The target is a Dopa 4,5-dioxygenase family protein from Bacteriovoracales.

Target sequence: MNITVLDYHVHLYYDENSIEFAKDLAHRCKEKFPIEIWHFHEKFVGPHPMWSVQLSVQTADFGRVFEWITLNHKHLIVFTHPNTGDDLLDHTDHAIWLGKSLDLNIDIFKKA

Starting nanobody, numbered sequentially along the chain: EVQLVESGGGLVQAGGSLRLSCVASGIISASNYLAWYRQPPGNERDWVATIIAVFTYEADSVKGRFTVSRDNAKNTLYLQMNSLEPEDTATYYCWDNRRHIWGQGTLVTVSS

All structures and binding effects described here are computed, and none has been measured.

The first candidate makes three substitutions in the starting binder: Y57V, R98H and H100S. In CDR2, Tyr57 lies against target Val45 and Gly46. In CDR3, Arg98 rests on target Leu6 and Gly85 and hydrogen-bonds through its backbone to Asn83, while His100 hydrogen-bonds to target Asp7, His9 and Ser56. Predicted binding is reduced, so the starting design remains the reference, the best design so far. Val57 trades Gly46 for Lys43, His98 turns toward Asp87, and Ser100 keeps only the bond to Asp7. The shorter side chains probably cannot span the same surfaces.

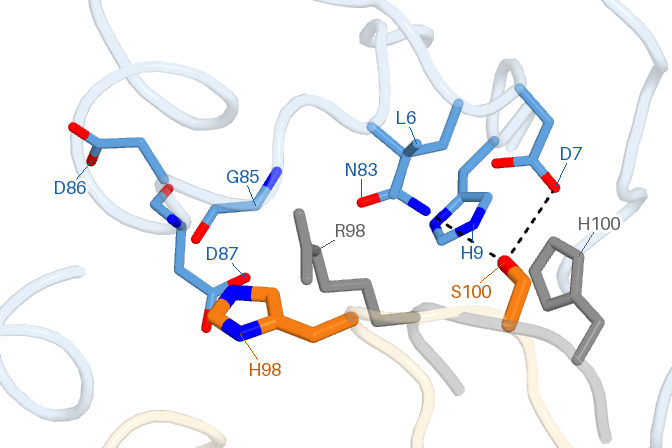
R98H and H100S near target Leu6, Asp7, His9, Asn83 and Asp87, with old side chains gray, new ones orange and target residues blue. Here and below, any dashes link polar atoms that lie close in one sampled model; some don't hold up in repeat predictions, and the text doesn't count them.

Next come F55Y and N97D. The binder's Phe55, in CDR2, touches target Ile108 and Lys111, and its Asn97, in CDR3, hydrogen-bonds to target Gln54. This pair ranks far worse. Tyr55 holds only Ile108, Asp97 exchanges the Gln54 bond for a backbone bond to target Asn83, and binder His100 loses target His9. Aspartate adds a charge and lacks the amide's hydrogen-bond donor, which may unsettle this polar patch.

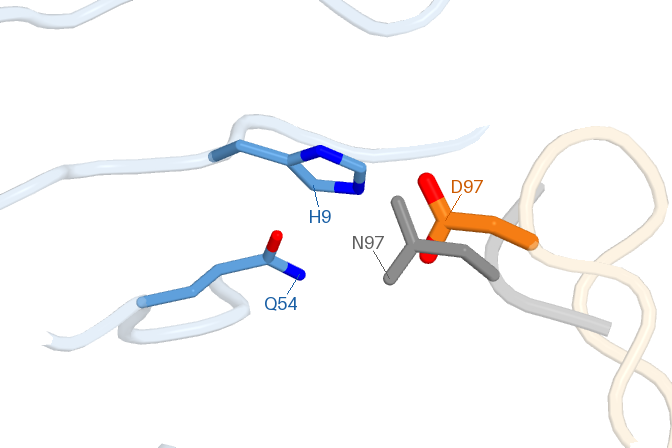
N97D with target His9 and Gln54.

F55L and A59V alter CDR2, replacing the ring beside target Ile108 and Lys111 and an alanine that grazes target Lys43. The candidate underperforms in silico. Leu55 scarcely reaches Ile108, Val59 makes no lasting contact, and binder Ile52 slips off Ile108. Thinner hydrophobic cover over that residue is a plausible cause.

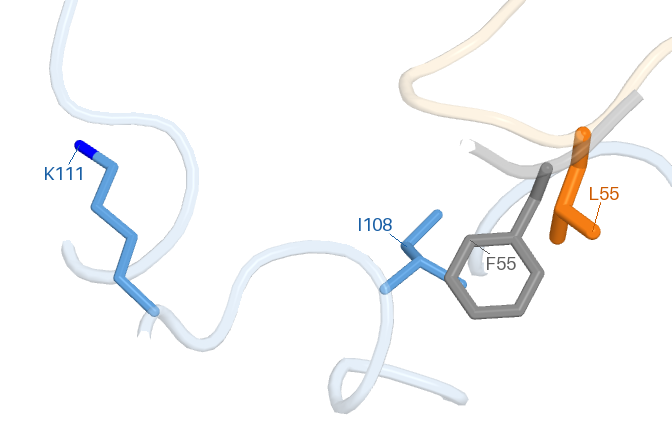
F55L with target Ile108 and Lys111.

The fourth candidate combines I52Y, F55G and N97Y. Binder Ile52 and Phe55 share target Ile108, with Ile52 also meeting Phe109, and Asn97 is the partner of target Gln54. The combination is predicted to be very harmful, and no reliable complex emerges. Removing one ring while adding two elsewhere may spoil the fit, but there are no contacts to check this against.

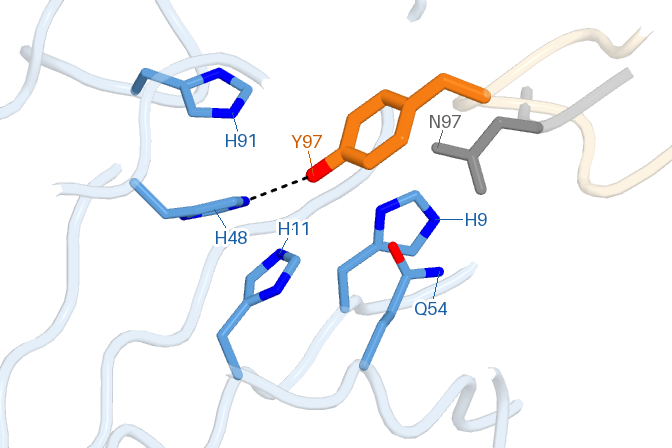
N97Y among target His9, His11, His48, Gln54 and His91.

With F55M and R98E, a flexible chain replaces the ring near target Ile108, and an acid replaces the arginine lying over target Leu6 and Gly85. Predicted binding is sharply reduced, leaving the binder's position uncertain. Glutamate may be unwelcome so near target Asp87, though the methionine could also contribute.

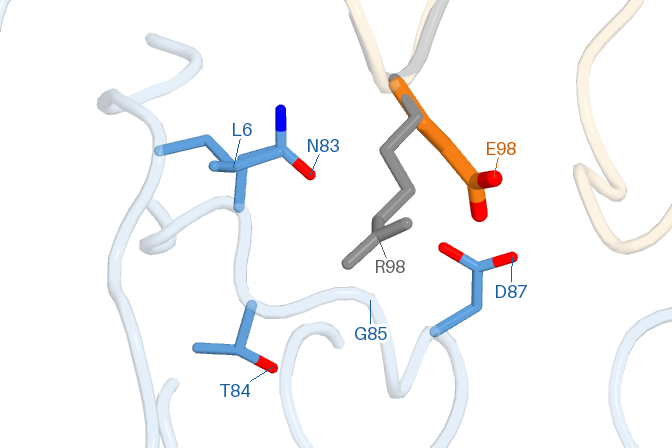
R98E, laid onto the earlier design's pose, with target Leu6, Asn83, Gly85 and Asp87.

S29I, V54G and F55Y are tried together. Neither Ser29 in CDR1 nor Val54 in CDR2 has a steady target contact, while Phe55 meets target Ile108 and Lys111. This candidate outperforms the reference in silico and replaces it, carrying all three substitutions forward. Ile29 and Gly54 stay clear of the target, and Tyr55 rests on Ile108. Binder Asn32 gains a hydrogen bond to target Asp87, while binder Ile52 leaves Ile108. Glycine may let CDR2 turn more comfortably, but the contacts do not single out a cause.

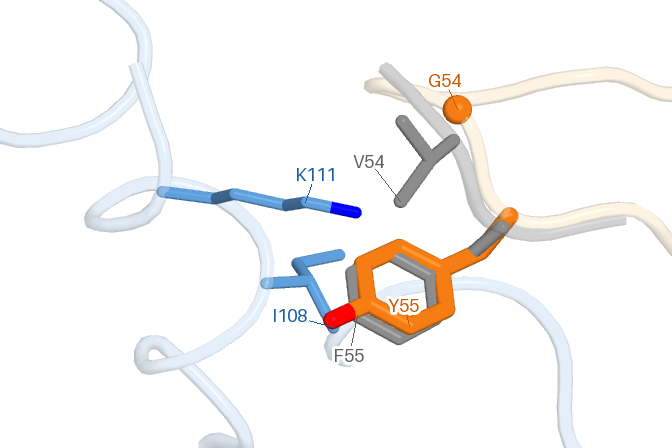
F55Y and V54G with target Ile108 and Lys111.

The following candidate carries Y57L and H100Y. In the new reference, Tyr57 covers target Val45 and Gly46 and hydrogen-bonds to the Gly46 backbone. Binder His100 sits against target His9, Trp38 and Ser56, bonding to Asp7, His9 and Ser56. The pair is predicted to diminish binding greatly, and no dependable binding mode is found. Tyrosine is probably too long to reproduce the imidazole's bonds, and leucine has no hydroxyl to offer Gly46.

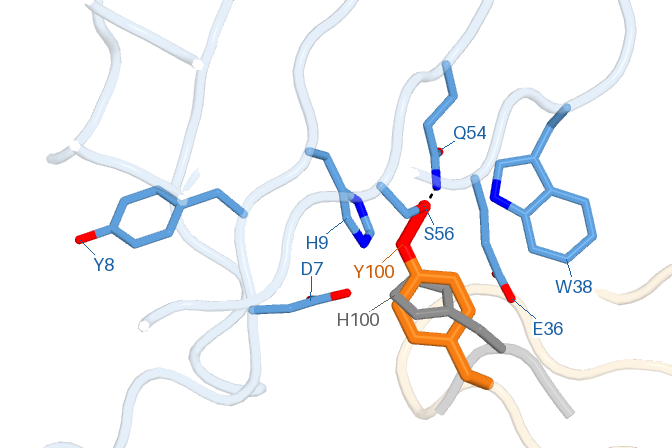
H100Y with target Asp7, His9, Trp38, Gln54 and Ser56.

Y57T, N97A and H100Y change the binder's partners for target Val45 and Gly46, for Gln54, and for Asp7, His9 and Ser56, respectively. The result ranks far worse, again without a trustworthy complex. Alanine cannot make a side-chain hydrogen bond, but with three contact points altered, no one loss can be blamed.

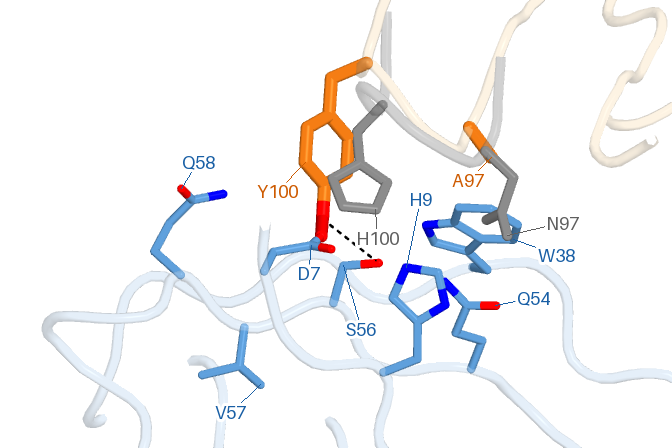
H100Y and N97A with target Asp7, His9, Trp38, Gln54 and Ser56.

N32Y, Y57I and W95V involve all three CDRs. Binder Asn32 bonds to target Asp87, Tyr57 covers the target's Val45 loop, and Trp95 leans against target Trp38. Together they are predicted to be strongly harmful, and the binder cannot be placed with confidence. Small branched side chains likely make poor stand-ins for two broad aromatic faces.

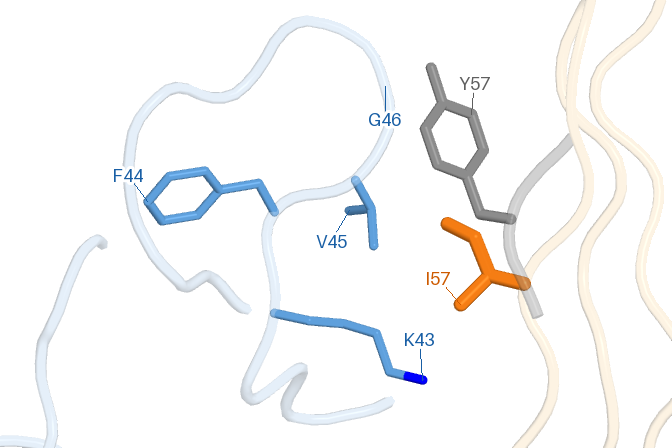
Y57I beside target Lys43, Phe44, Val45 and Gly46.

Another candidate brings I52G, Y55F and N97L. Binder Ile52 now touches target Phe109, Tyr55 touches Ile108, and Asn97 retains its bond to Gln54. It underperforms badly in silico and yields no convincing arrangement. Phenylalanine was tolerated at position 55 in the starting design, so suspicion falls on the side chain deleted at 52 and the hydrocarbon replacing an amide at 97.

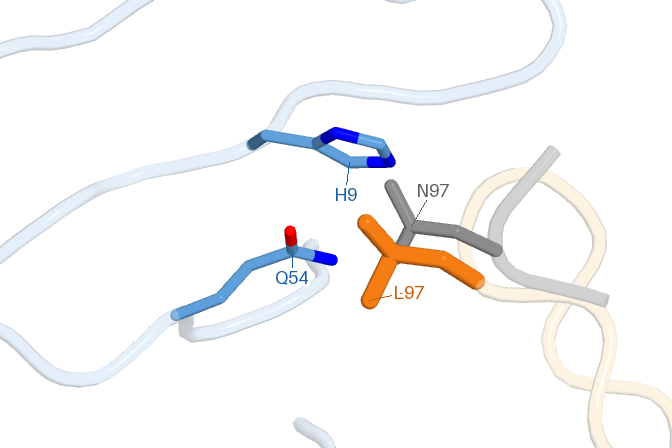
N97L, laid onto the earlier design's pose, with target His9 and Gln54.

N32S and R98S put serine in place of the asparagine bonded to target Asp87 and of the arginine that lies along target Leu6 and Gly85 and bonds to Asn83 and the Thr84 backbone. Predicted binding is reduced. Ser32 has no steady partner, Ser98 retains only the backbone bond to Asn83, and binder His100 loses its bond to target His9. Serine seems too short for either job.

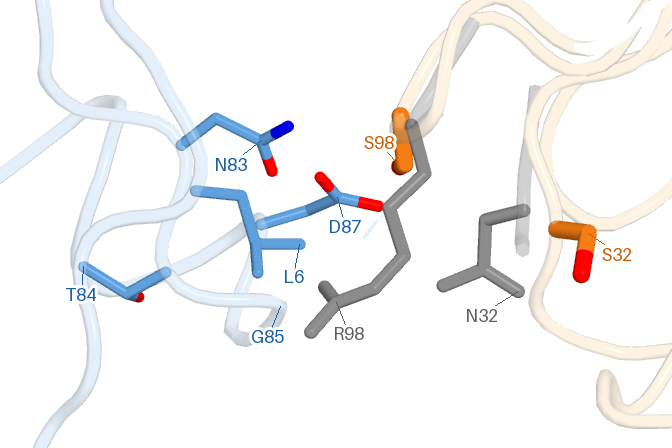
R98S and N32S with target Leu6, Asn83, Thr84, Gly85 and Asp87.

L34M in CDR1 and R99Y in CDR3 replace two residues with no steady target contact. The pair is predicted to be helpful, and both enter the reference. Met34 remains off the interface, but Tyr99 settles against target Leu6. Binder Trp47 and Thr50 pick up target Val45 and Ile52 regains Ile108, although the hydrogen bonds from Asn32 to Asp87 and from Tyr57 to Gly46 disappear. An aromatic ring covering leucine is an appealing explanation, but Met34 may help indirectly.

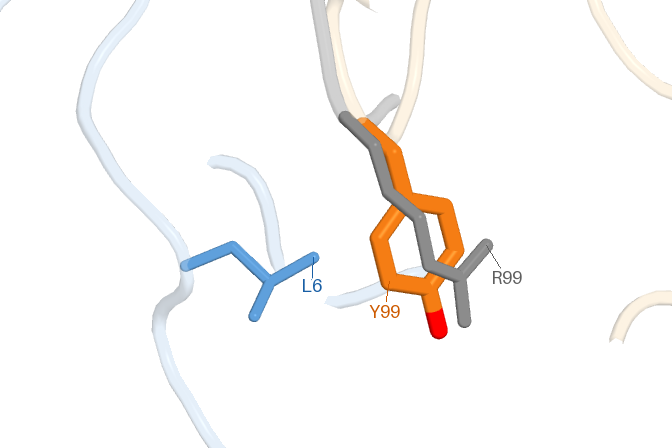
R99Y with target Leu6.

The next substitutions are I52F, E58R and R98Q. Binder Ile52 touches target Ile108 and Phe109, Glu58 bonds through its backbone to target Lys43, and Arg98 spans Leu6 and the target's Asn83 to Gly85 stretch. The candidate ranks worse. Phe52 extends to target Pro47 and Asp87, and Arg58 keeps the backbone bond, but Gln98 holds only Leu6 and its backbone bond to Asn83. The added contacts may not offset the loss of arginine's reach, and a positive charge near Lys43 could cost something too.

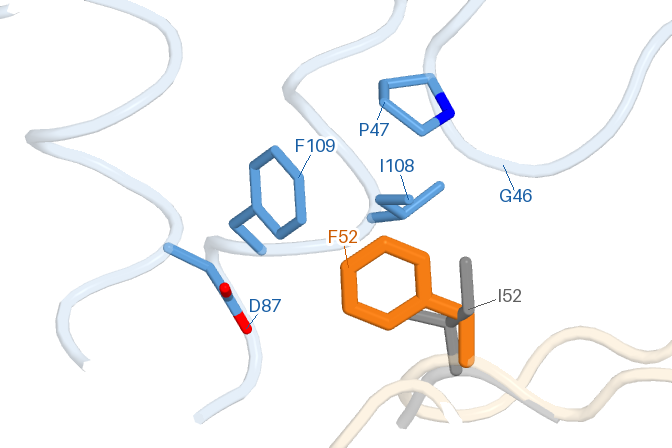
I52F with target Gly46, Pro47, Asp87, Ile108 and Phe109.

Y55S, R98N and H100L replace the binder's ring on target Ile108, its arginine over Leu6 and Gly85, and its histidine bonded to Asp7, His9 and Ser56. They are predicted to diminish binding. Ser55 only brushes Ile108, Asn98 leaves Leu6 and bonds to Asp87, and Leu100 touches Leu6 and Asp7 without hydrogen bonding. Leucine can fill space here but presumably leaves the target's polar groups unsatisfied.

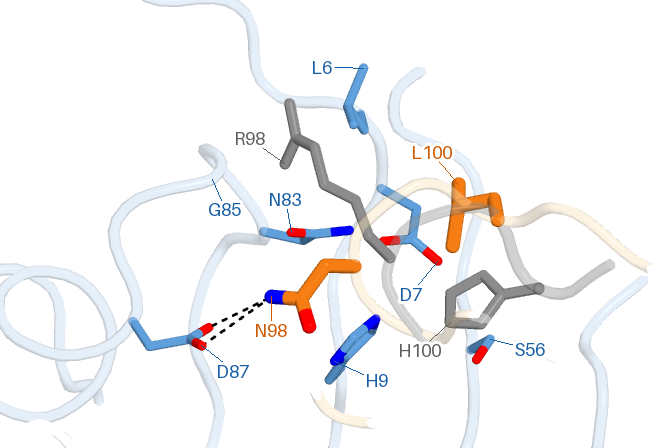
H100L and R98N with target Leu6, Asp7, His9, Ser56, Asn83 and Asp87.

In the candidate with N32R and E58Y, the outgoing Asn32 no longer has a steady partner, and Glu58 reaches target Lys43 through its backbone. Predicted binding is essentially unchanged, and the reference stays. Arg32 finds no partner either, while Tyr58 preserves the bond, as one would expect of a contact that does not use the side chain.

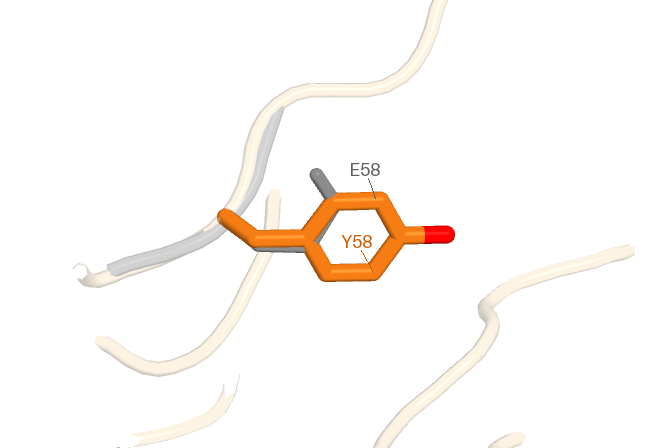
E58Y, with no target residue close enough to be drawn.

Y55P, A59P and R98M follow. Binder Tyr55 lies on target Ile108, Ala59 skims Lys43, and Arg98 both covers Leu6 and Gly85 and bonds to Asn83 and Thr84. The set is predicted to be harmful. Both prolines keep their predecessors' contacts, and Met98 still covers Leu6 and Gly85, but of its hydrogen bonds only the backbone one to Asn83 survives. This suggests that arginine's polar tip matters as well as its stem, although the prolines might also strain CDR2.

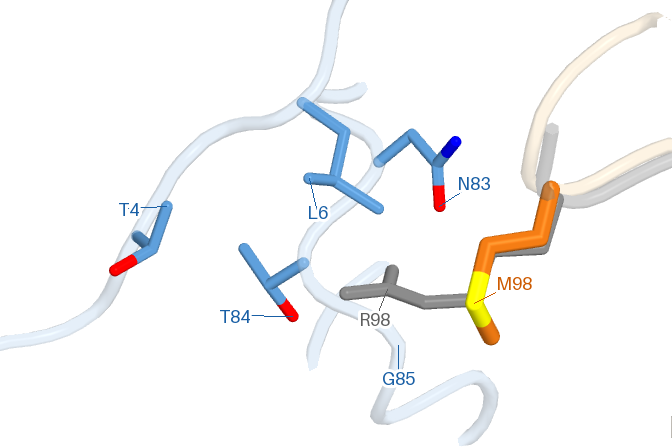
R98M with target Thr4, Leu6, Asn83, Thr84 and Gly85.

S31G accompanies N97D in the next candidate. Ser31, in CDR1, has only a glancing contact with target Lys111, whereas Asn97 bonds to target Gln54. Predicted binding is greatly reduced. Gly31 makes no steady contact, Asp97 again forfeits Gln54, and binder Arg98 and Tyr99 both come off target Leu6. Since both N97D candidates fare so poorly with different accompanying substitutions, Asn97 probably helps seat the whole CDR3 loop.

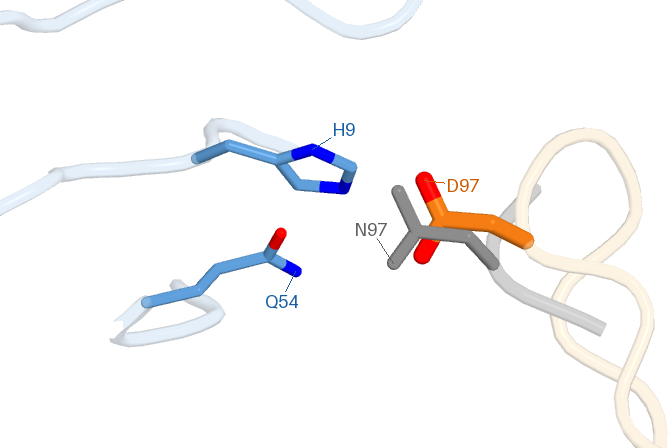
N97D with target His9 and Gln54.

Y55F and Y57T change the two CDR2 tyrosines, which rest on target Ile108 and on target Val45 and Gly46. This version underperforms in silico. Phe55 keeps Ile108, but Thr57 shifts from Gly46 to Lys43, much as valine did. Binder Thr50 loses target Val45, and Ile52 exchanges Phe109 for Gly46. The missing ring at 57 is the likelier cause, though the hydroxyl at 55 is not tested alone.

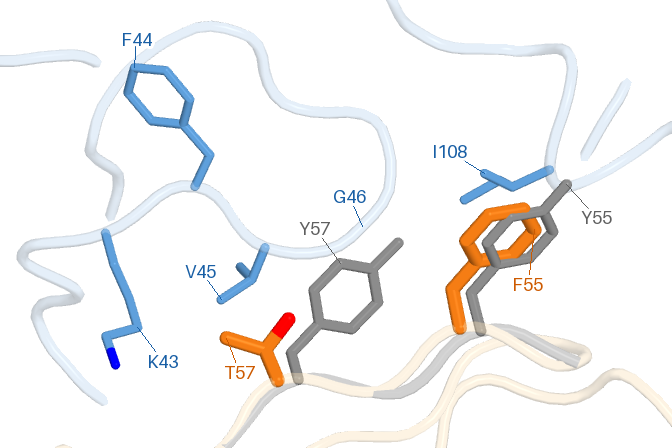
Y57T and Y55F with target Lys43, Val45, Gly46 and Ile108.

A30D and Y33E add two acids to CDR1, where Ala30 has no steady contact and Tyr33 lightly touches target His41 and Val45. The pair is predicted to boost binding and becomes the reference. Neither Asp30 nor Glu33 engages the target steadily, so direct contacts do not explain the gain.

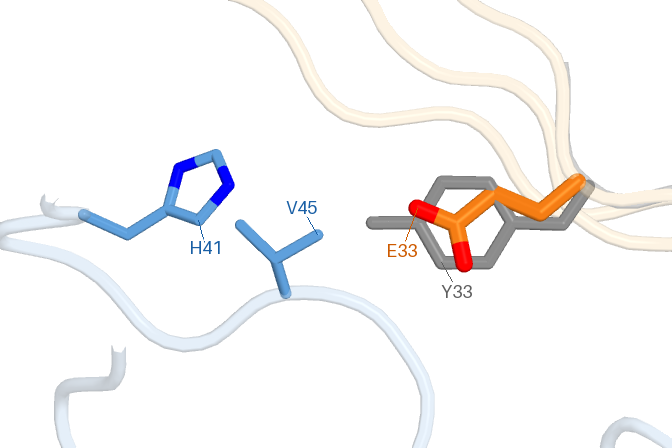
Y33E with target His41 and Val45.

That candidate is the best overall. It carries S29I, A30D, Y33E, L34M, V54G, F55Y and R99Y, has a confidently modelled interface, and ranks far better than the start.

Final nanobody: EVQLVESGGGLVQAGGSLRLSCVASGIIIDSNEMAWYRQPPGNERDWVATIIAGYTYEADSVKGRFTVSRDNAKNTLYLQMNSLEPEDTATYYCWDNRYHIWGQGTLVTVSS

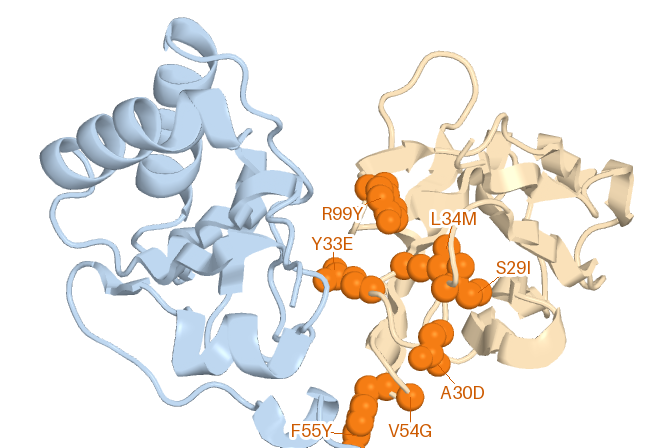
The whole final complex, with the target pale blue, the binder pale orange and side chains that differ from the start as orange spheres.

Against this target, the predictions favor a CDR3 that keeps its polar core: an amide at binder position 97 for target Gln54, and a histidine at 100 for target Asp7, His9 and Ser56. Position 98 suits arginine, whose long chain covers target Leu6 and Gly85 while it bonds to Asn83, and tyrosine at 99 adds cover for Leu6. Every candidate that replaces Asn97, Arg98 or His100 ranks worse, though always with other substitutions present.

Around that core, the models favor aromatic side chains: binder Tyr57 over target Val45 and Gly46, Tyr55 on Ile108, and Trp95 and Trp102 against Trp38. The framework also contributes untested contacts, with binder Tyr37 on target His39, Trp47 across His39, His41, Lys43 and Val45, and Asp60 in a salt bridge with Lys43. The predictions argue against acids at 97 or 98, tyrosine or leucine at 97 or 100, and loss of the ring at 55 or 57. They leave most room for change at binder positions with little direct contact, particularly in CDR1.